Nanobody variants against the cyanobacterial protein PatD

The site on PatD, the heterocyst frequency control protein of Cyanophyceae, posed a problem of mixed chemistry. Along one helical surface, acidic and basic side chains lay beside leucine, isoleucine, methionine and phenylalanine, so a binder had to cover nonpolar groups while accommodating their charged neighbours. The binder here was a nanobody (VHH) of 123 residues. All structures and binding outcomes below were computed, and none was measured.

Target sequence: MSLNQEKYQDLANLLEQFRSDANKTTLDASKLRERLASLNQLFGQQILPLPELNSREQSYRTEIGKQLRLLEIDIMFFQGARQVSTAQARLQTISDRLTTLIQYCDTILRPEDTEEKS

Starting nanobody: EVQLLESGGGEVQPGGSLRLSCAASGFTSGIYGMSWYRQAPGKQREWVSTIIDDDFPEYAESVKGRFTISRDNAKNTLYLQMSSLRAEDTAVYYCATYLRDPRNPDGPLEAYWGQGTLVTVKP

Structure prediction before any mutation:
Amino acid sequence: MSLNQEKYQDLANLLEQFRSDANKTTLDASKLRERLASLNQLFGQQILPLPELNSREQSYRTEIGKQLRLLEIDIMFFQGARQVSTAQARLQTISDRLTTLIQYCDTILRPEDTEEKS
Amino acid sequence: EVQLLESGGGEVQPGGSLRLSCAASGFTSGIYGMSWYRQAPGKQREWVSTIIDDDFPEYAESVKGRFTISRDNAKNTLYLQMSSLRAEDTAVYYCATYLRDPRNPDGPLEAYWGQGTLVTVKP
Repeated sequence: MSLNQEKYQDLANLLEQFRSDANKTTLDASKLRERLASLNQLFGQQILPLPELNSREQSYRTEIGKQLRLLEIDIMFFQGARQVSTAQARLQTISDRLTTLIQYCDTILRPEDTEEKS
Repeated sequence: EVQLLESGGGEVQPGGSLRLSCAASGFTSGIYGMSWYRQAPGKQREWVSTIIDDDFPEYAESVKGRFTISRDNAKNTLYLQMSSLRAEDTAVYYCATYLRDPRNPDGPLEAYWGQGTLVTVKP
């Protein structure tokens, strides 16, 4: 495994950087949208064109795409938050979705663990 | 101007069903996604369900398996089919729609809200 692993590792790295930024108390929504744009560019230009490996990877690829689209709605709600407690809850939603996305990437990157143990 | 009109609320017995509708009008671009939220007396508004423009429904855990979100794109109408209703489902239900200005495809989504429709599940 070579190019696919490299691209999913690149995505995981961007996702971890984004999650680190989402934990900061002085974030503005334009920076979050810029991070999302980078994720969408990598996913759409470098992952979606990759050849299909198997149905498991195809399913995770589809689910990653869905979660990236829901993440844009999360960022919109963060931008509109007027109270600190609401803004923090919406940042937590963003962080949780990023964690889920990172877990999907990690699962794809470790096919030995999945193949041998299942 | 974007307008959302909810309907279909009312009183129902526990275990009953209702279908909520939300008619969206007054916009010039495609709808990115739509959601239902609800607010019980004395509580904060809580998310119920979201469907985005490619029919990707998601549900809050408390309603999963009992509520179904759907959308009629020809009529720009959002539906929430509610079944197995419980007293804790009593709330004002709001629809929201998410739009992006087509002249600024890199810009943020904007949310538009309806006035709400009351659902009462009798004890």

Residues were numbered sequentially along each chain, without an antibody numbering scheme. Each variant was made from the incumbent, the best nanobody up to that point, and compared with it.

Variant 1. F56W+E110Q enlarged a CDR2 ring that lay against target K66 and R69, and neutralized a CDR3 residue that grazed target M76. Adding the pair was predicted to make binding tighter, and the variant became the incumbent. W56 rested on target G65 and K66, while Q110 still only brushed M76. The broad indole may have suited the open helical surface at the glycine, though the effects of the two mutations were not separated.

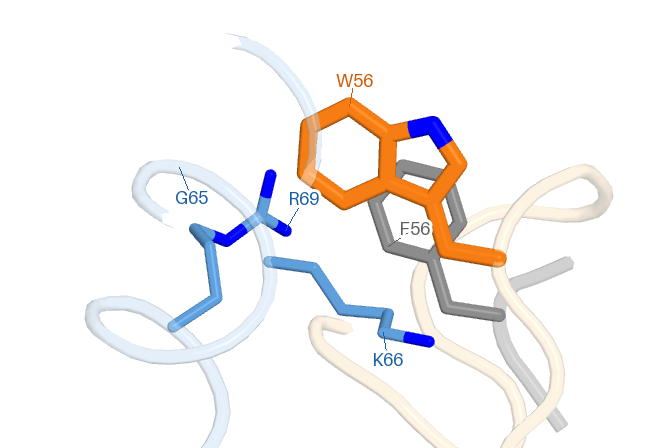
F56W beside target G65, K66 and R69, with the old side chain in gray, the new one in orange and target residues in blue. Here and below, any dashes link polar atoms that lie close in one sampled model; a bond that most other predictions lack is treated as absent in the text.

Variant 2. Y32F+D53S+R100L altered all three CDRs. Binder Y32 had lain against target R69, E72 and I73, hydrogen bonding to the first two, while binder D53 and R100 had formed salt bridges with R69 and E72 respectively. Swapping in these residues left a far weaker predicted binder, and the incumbent stayed. The variant could not be placed reliably on the target. Removing so many polar groups probably deprived the target's charges of partners, but no single mutation could be blamed.

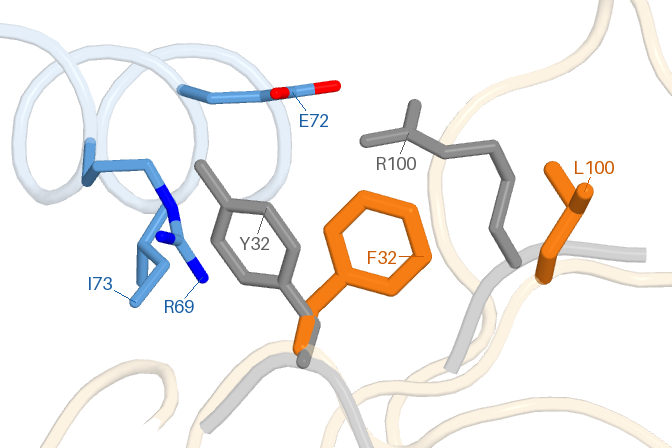
Y32F and R100L overlaid on the earlier pose, with target R69, E72 and I73.

Variant 3. In I52V+D106G+A111V, the CDR2 isoleucine had touched target R69 and L70. In CDR3, the aspartate had made no lasting contact and the alanine had met target M76. With these mutations the incumbent was outperformed in the prediction, and all three were carried forward. V52 kept only R69, G106 skimmed target R33, V111 stayed on M76, and binder D53 settled against R69. Fuller coverage of the methionine or a closer fit of CDR2 could have accounted for the gain.

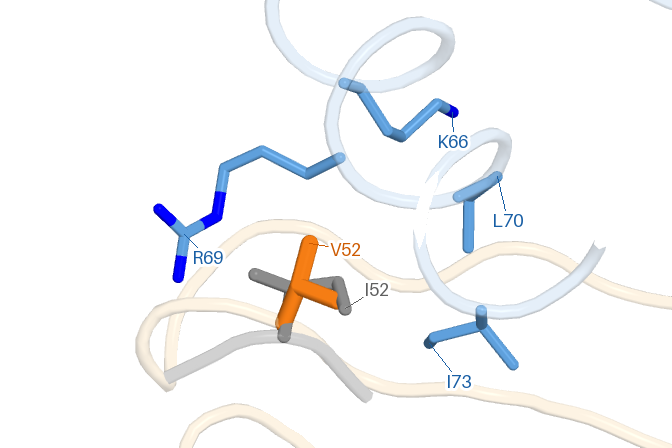
I52V among target K66, R69, L70 and I73.

Variant 4. E58R+R100Y reversed one charge and removed another. E58 in CDR2 had paired with target K66 and touched L70, close to the like charge of target E63, and binder R100 had paired with target E72. Judged against the incumbent, the variant's modelled hold was far looser, and it was dropped. No dependable pose emerged. Any relief of repulsion near E63 was apparently outweighed by giving up both salt bridges or by setting an arginine beside K66.

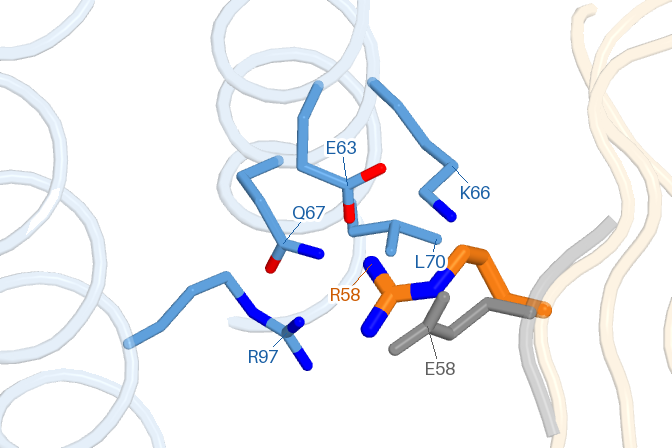
E58R overlaid on the earlier pose, near target E63, K66, Q67 and L70.

Variant 5. Y32I+E58S+Q110R replaced the CDR1 tyrosine that hydrogen bonded to target E72 and the R69 backbone, the glutamate paired with target K66, and the glutamine at the edge of target M76. Adding them was expected to weaken binding greatly, so the incumbent was kept. The binding geometry was uncertain. Positions 32 and 58 seemed the likelier causes, since both had been much more closely engaged than position 110.

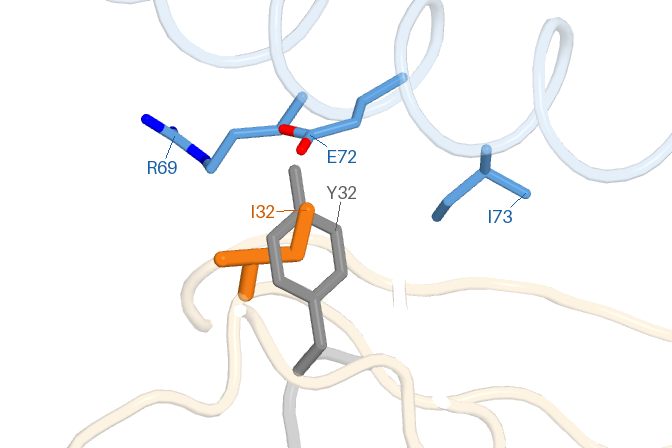
Y32I with target R69, E72 and I73.

Variant 6. Y32V changed only the tyrosine, which had spanned target R69, E72 and I73. Swapping in valine left a much weaker binder in the model, and it was not retained. V32 made only glancing contact with R69 and I73, and the hydrogen bonds were gone. This isolated the importance of position 32, where a short, branched side chain presumably lacked both the ring's reach and a hydroxyl to offer E72.

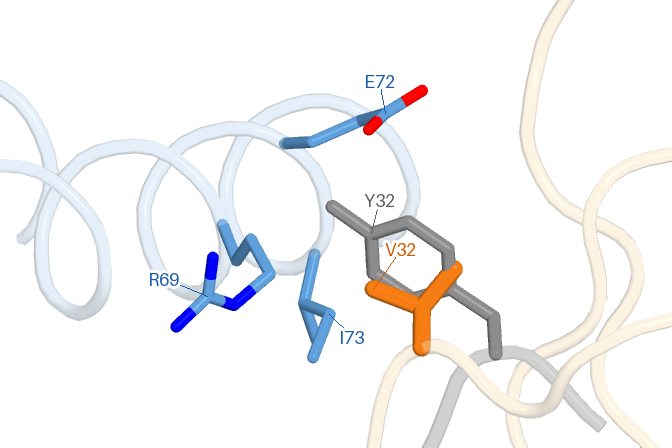
Y32V facing target R69, E72 and I73.

Variant 7. S29F+Y32I+W56F put a ring at a CDR1 position with no regular target contact, removed the tyrosine over target R69, E72 and I73, and shrank the tryptophan, which in this incumbent lay on target T62 and K66. The incumbent remained the better predicted binder by a wide margin. No trustworthy complex was obtained. The loss of Y32 offered a plausible explanation, and the added phenylalanine at 29 evidently did not rescue the combination.

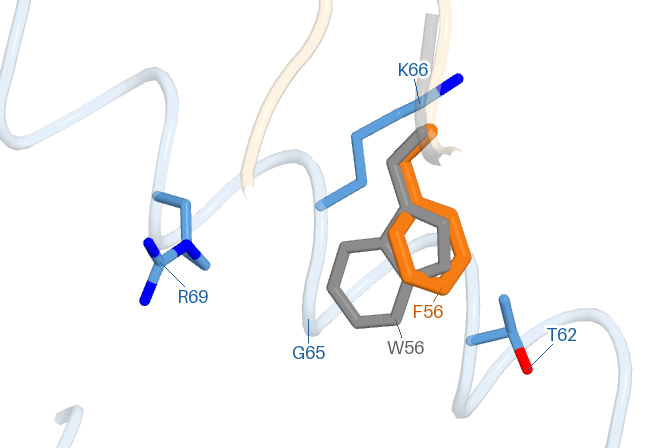
W56F overlaid on the earlier pose, with target T62, G65, K66 and R69.

Variant 8. D53S+L109D removed the CDR2 carboxylate paired with target R69 and placed a new one in CDR3, where leucine had nestled against target E72, I73 and M76. Relative to the incumbent, the computed hold was far looser, and the variant was set aside. Its contacts could not be assigned with confidence. An aspartate among nonpolar groups and next to E72 would probably have paid for both lost hydration and charge repulsion, although D53S may have contributed.

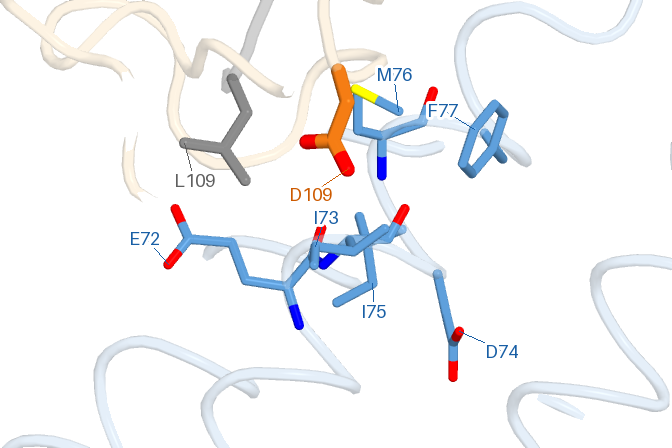
L109D overlaid on the earlier pose, near target E72, I73, M76 and F77.

Variant 9. T50K+Q110F replaced a small CDR2 residue touching target L70 and the glutamine that brushed target M76. Adding the two was predicted to make binding much weaker, and neither was kept. The model found no convincing placement. A long, charged lysine may have been hard to fit against L70, but the phenylalanine was not tested separately.

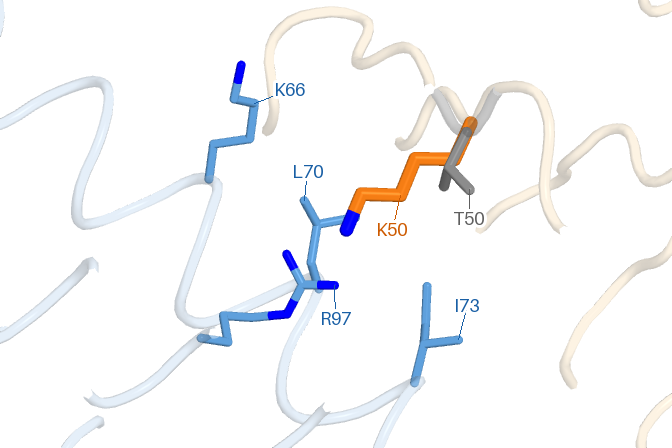
T50K overlaid on the earlier pose, with target K66, L70, I73 and R97.

Variant 10. W56Y exchanged the indole lying on target T62 and K66 for a phenol. The swap left a weaker predicted binder, so tryptophan stayed. Y56 reached the same two residues. Elsewhere, binder Y32 gained a backbone hydrogen bond to target R69, and binder D53 no longer fitted snugly against that arginine. The larger surface of tryptophan probably covered this stretch of helix better, even with the same neighbours.

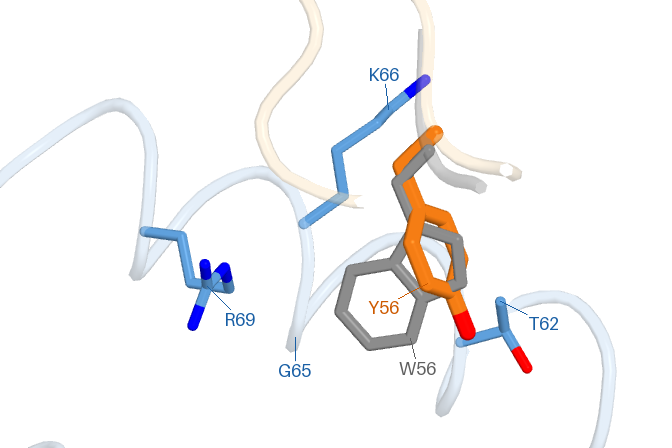
W56Y beside target T62, G65, K66 and R69.

Variant 11. V52I+W56F+V111A restored three starting residues, at positions that had touched target R69, the T62 and K66 pair, and M76 respectively. The incumbent was computed to be the better binder and stood. I52 regained target L70, F56 held only K66, A111 still met M76, and binder D53 lost its close fit against R69. The result supported V52, W56 and V111 as a set, perhaps for their combined shape, without showing what each valine contributed.

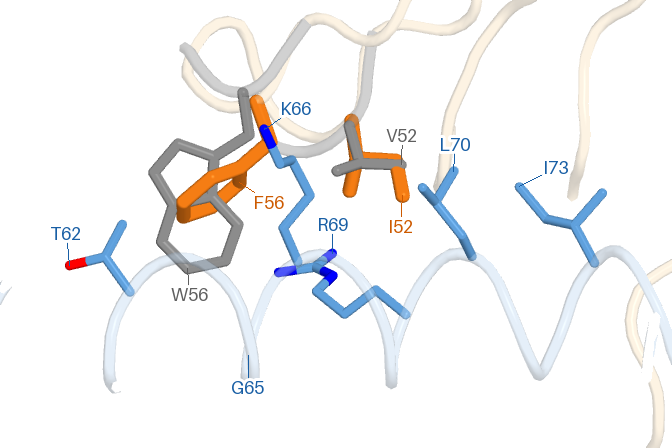
W56F and V52I with target T62, G65, K66, R69, L70 and I73.

Variant 12. D53G+L109M deleted the side chain paired with target R69 and substituted methionine for the leucine on target E72, I73 and M76. Against the incumbent, the variant's predicted grip was far looser, and it was discarded. No reliable arrangement was found. Keeping position 109 nonpolar was not enough here: glycine may have loosened CDR2, or flexible methionine may have filled the leucine's place poorly.

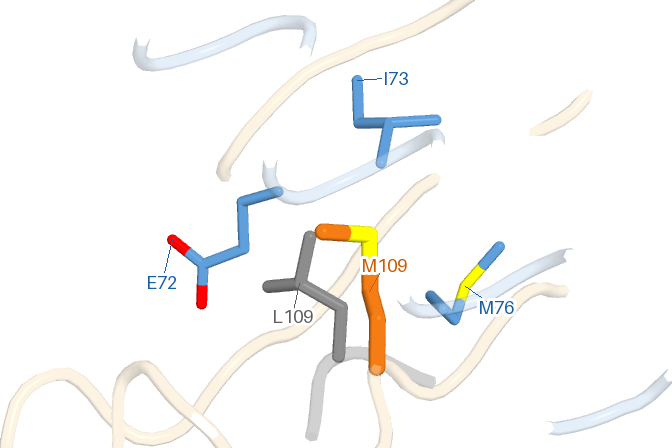
L109M overlaid on the earlier pose, with target E72, I73 and M76.

Variant 13. D53L+E58D+L109E made the partner of target R69 nonpolar, shortened the partner of target K66, and put an acid in place of the leucine beside target E72, I73 and M76. Adding these was expected to weaken binding sharply, and the incumbent continued. The pose remained unresolved. Repulsion from E72 was again plausible, as was a poorer reach to K66. Positions 53 and 109 had changed together each time, however, so their effects could not be told apart.

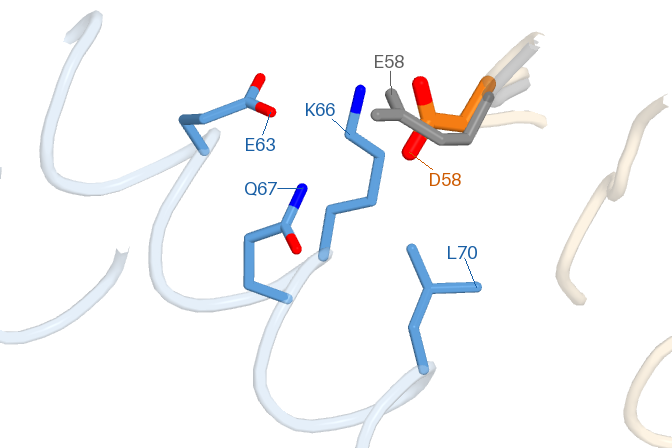
E58D overlaid on the earlier pose, with target E63, K66, Q67 and L70.

Variant 14. N104D introduced a negative charge at a CDR3 position with no persistent target contact. Swapping in aspartate left about an equally good binder in the prediction, and the incumbent kept its asparagine. D104 did not engage the target either, which probably explained why this similarly sized residue was tolerated.

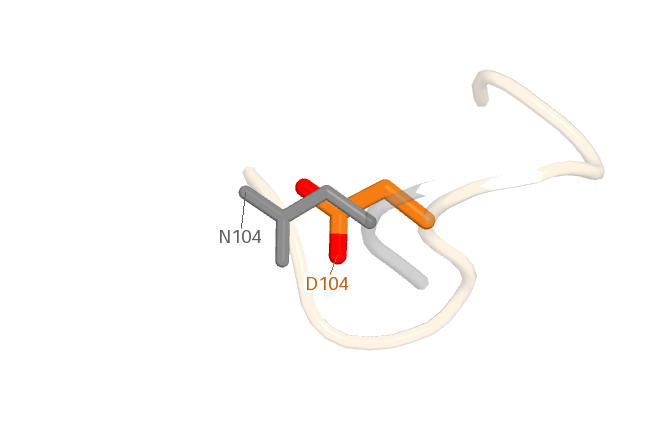
N104D, with no target residue near enough to be drawn.

Variant 15. Y32V+W56F+P57G reduced the tyrosine on target R69, E72 and I73 and the tryptophan on target T62 and K66, and replaced a CDR2 proline whose backbone hydrogen bonded to K66. The incumbent remained the better modelled binder. V32 touched I73 and made a backbone hydrogen bond to R69, F56 only grazed K66, and G57 had no stable contact. Binder V52 gained contact with K66 and a backbone hydrogen bond to R69, and binder D55 formed a salt bridge with K66. Binder D53 eased off R69, and E58 was no longer close to target E63. This rearrangement of CDR2 may explain why the loss was smaller than with Y32V alone.

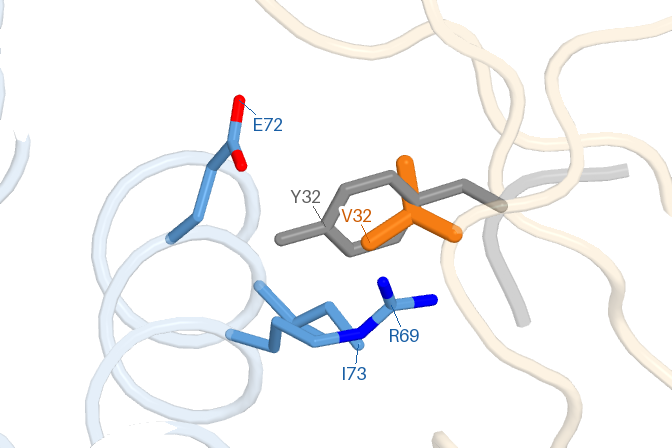
Y32V alongside target R69, E72 and I73.

Variant 16. D54P placed proline at a CDR2 position that had made no sustained contact with the target. Judged against the incumbent, the variant's predicted hold was firmer, and it became the new incumbent. P54 likewise stayed clear of the target, while neighbouring D53 traded its salt bridge and close fit with target R69 for a backbone hydrogen bond to it. The contacts did not readily explain the gain. Proline may have steadied a favorable loop shape, or helped by thinning a run of three aspartates.

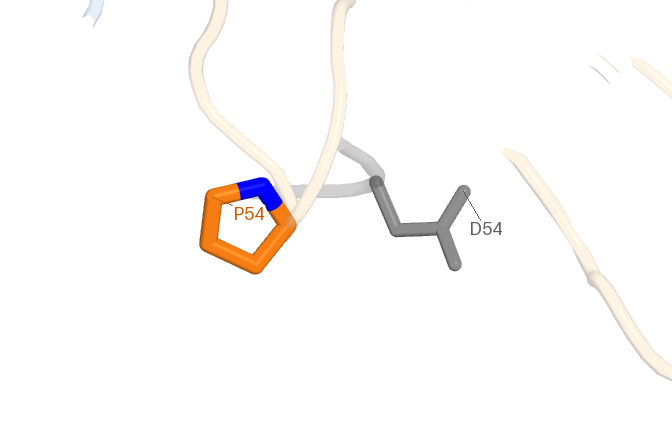
D54P with the old binder overlaid on the new pose and no target residue near enough to be drawn.

Variant 17. Y32H+E58K put a smaller, polar ring over target R69, E72 and I73, and reversed the charge of the glutamate that paired with target K66, hydrogen bonded to Q67 and touched L70. Adding both was predicted to make binding far weaker, and the incumbent was unchanged. The complex could not be modelled with confidence. Histidine may have fallen short of E72, and lysine may have been repelled by K66.

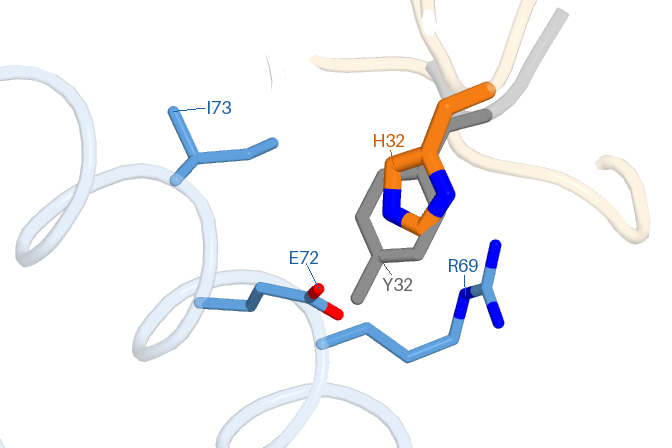
Y32H with target R69, E72 and I73.

Variant 18. Y32I+W56Y+G107S changed the same tyrosine, the tryptophan that now covered target T62, G65, K66 and R69, and a CDR3 glycine that skimmed target R33. Swapping these in left a far weaker computed binder, which was not adopted. I32 only brushed target R69, E72 and I73, Y56 kept T62 and K66, and S107 made no regular contact, although binder V52 picked up K66. Reduced coverage at both aromatic positions was the likely cause, in line with the single mutations there.

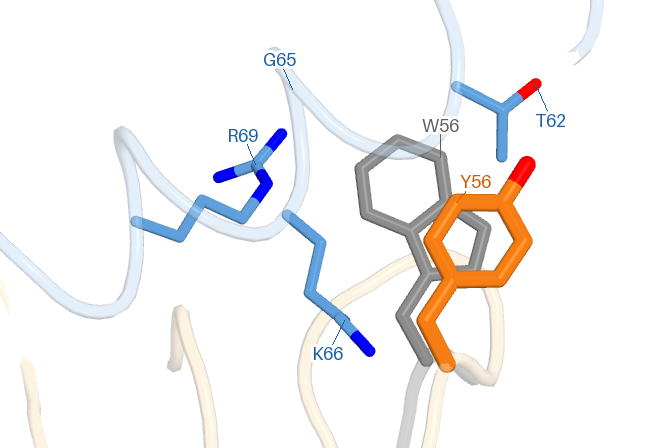
W56Y near target T62, G65, K66 and R69.

The best design overall was variant 16, which carried I52V+D54P+F56W+D106G+E110Q+A111V. It was predicted to bind far better than the starting nanobody, and its interface was modelled with confidence.

Final nanobody: EVQLLESGGGEVQPGGSLRLSCAASGFTSGIYGMSWYRQAPGKQREWVSTIVDPDWPEYAESVKGRFTISRDNAKNTLYLQMSSLRAEDTAVYYCATYLRDPRNPGGPLQVYWGQGTLVTVKP

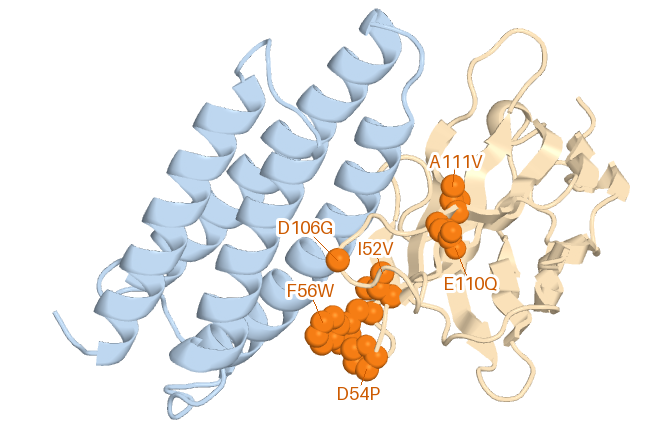
The whole final complex, with the target in pale blue, the binder in pale orange and side chains that differ from the start as orange spheres.

The predictions favored large aromatic residues at two binder positions, each supported by a single mutation. Tyrosine at 32 covered target R69, E72 and I73 while supplying hydrogen bonds, and tryptophan at 56 spread across target T62, G65, K66 and R69. Proline at 54 was also favored on its own, despite making no steady contact, and its success suggested that a salt bridge from binder D53 was dispensable in that setting.

The favored design matched target K66 with an acid at 58 and target E72 with arginine at 100. It had small residues at 50 and 52, and leucine at 109 and valine at 111 against target M76. The evidence for all of these came from combined mutations. Binder Y37, Y98 and W113 gathered around target F77 but were never varied.

The predictions argued most directly against valine at 32 and a smaller ring at 56. They also disfavored every combination that replaced Y32, D53 or R100, put a positive charge at 50 or 58, or brought an acid to 109.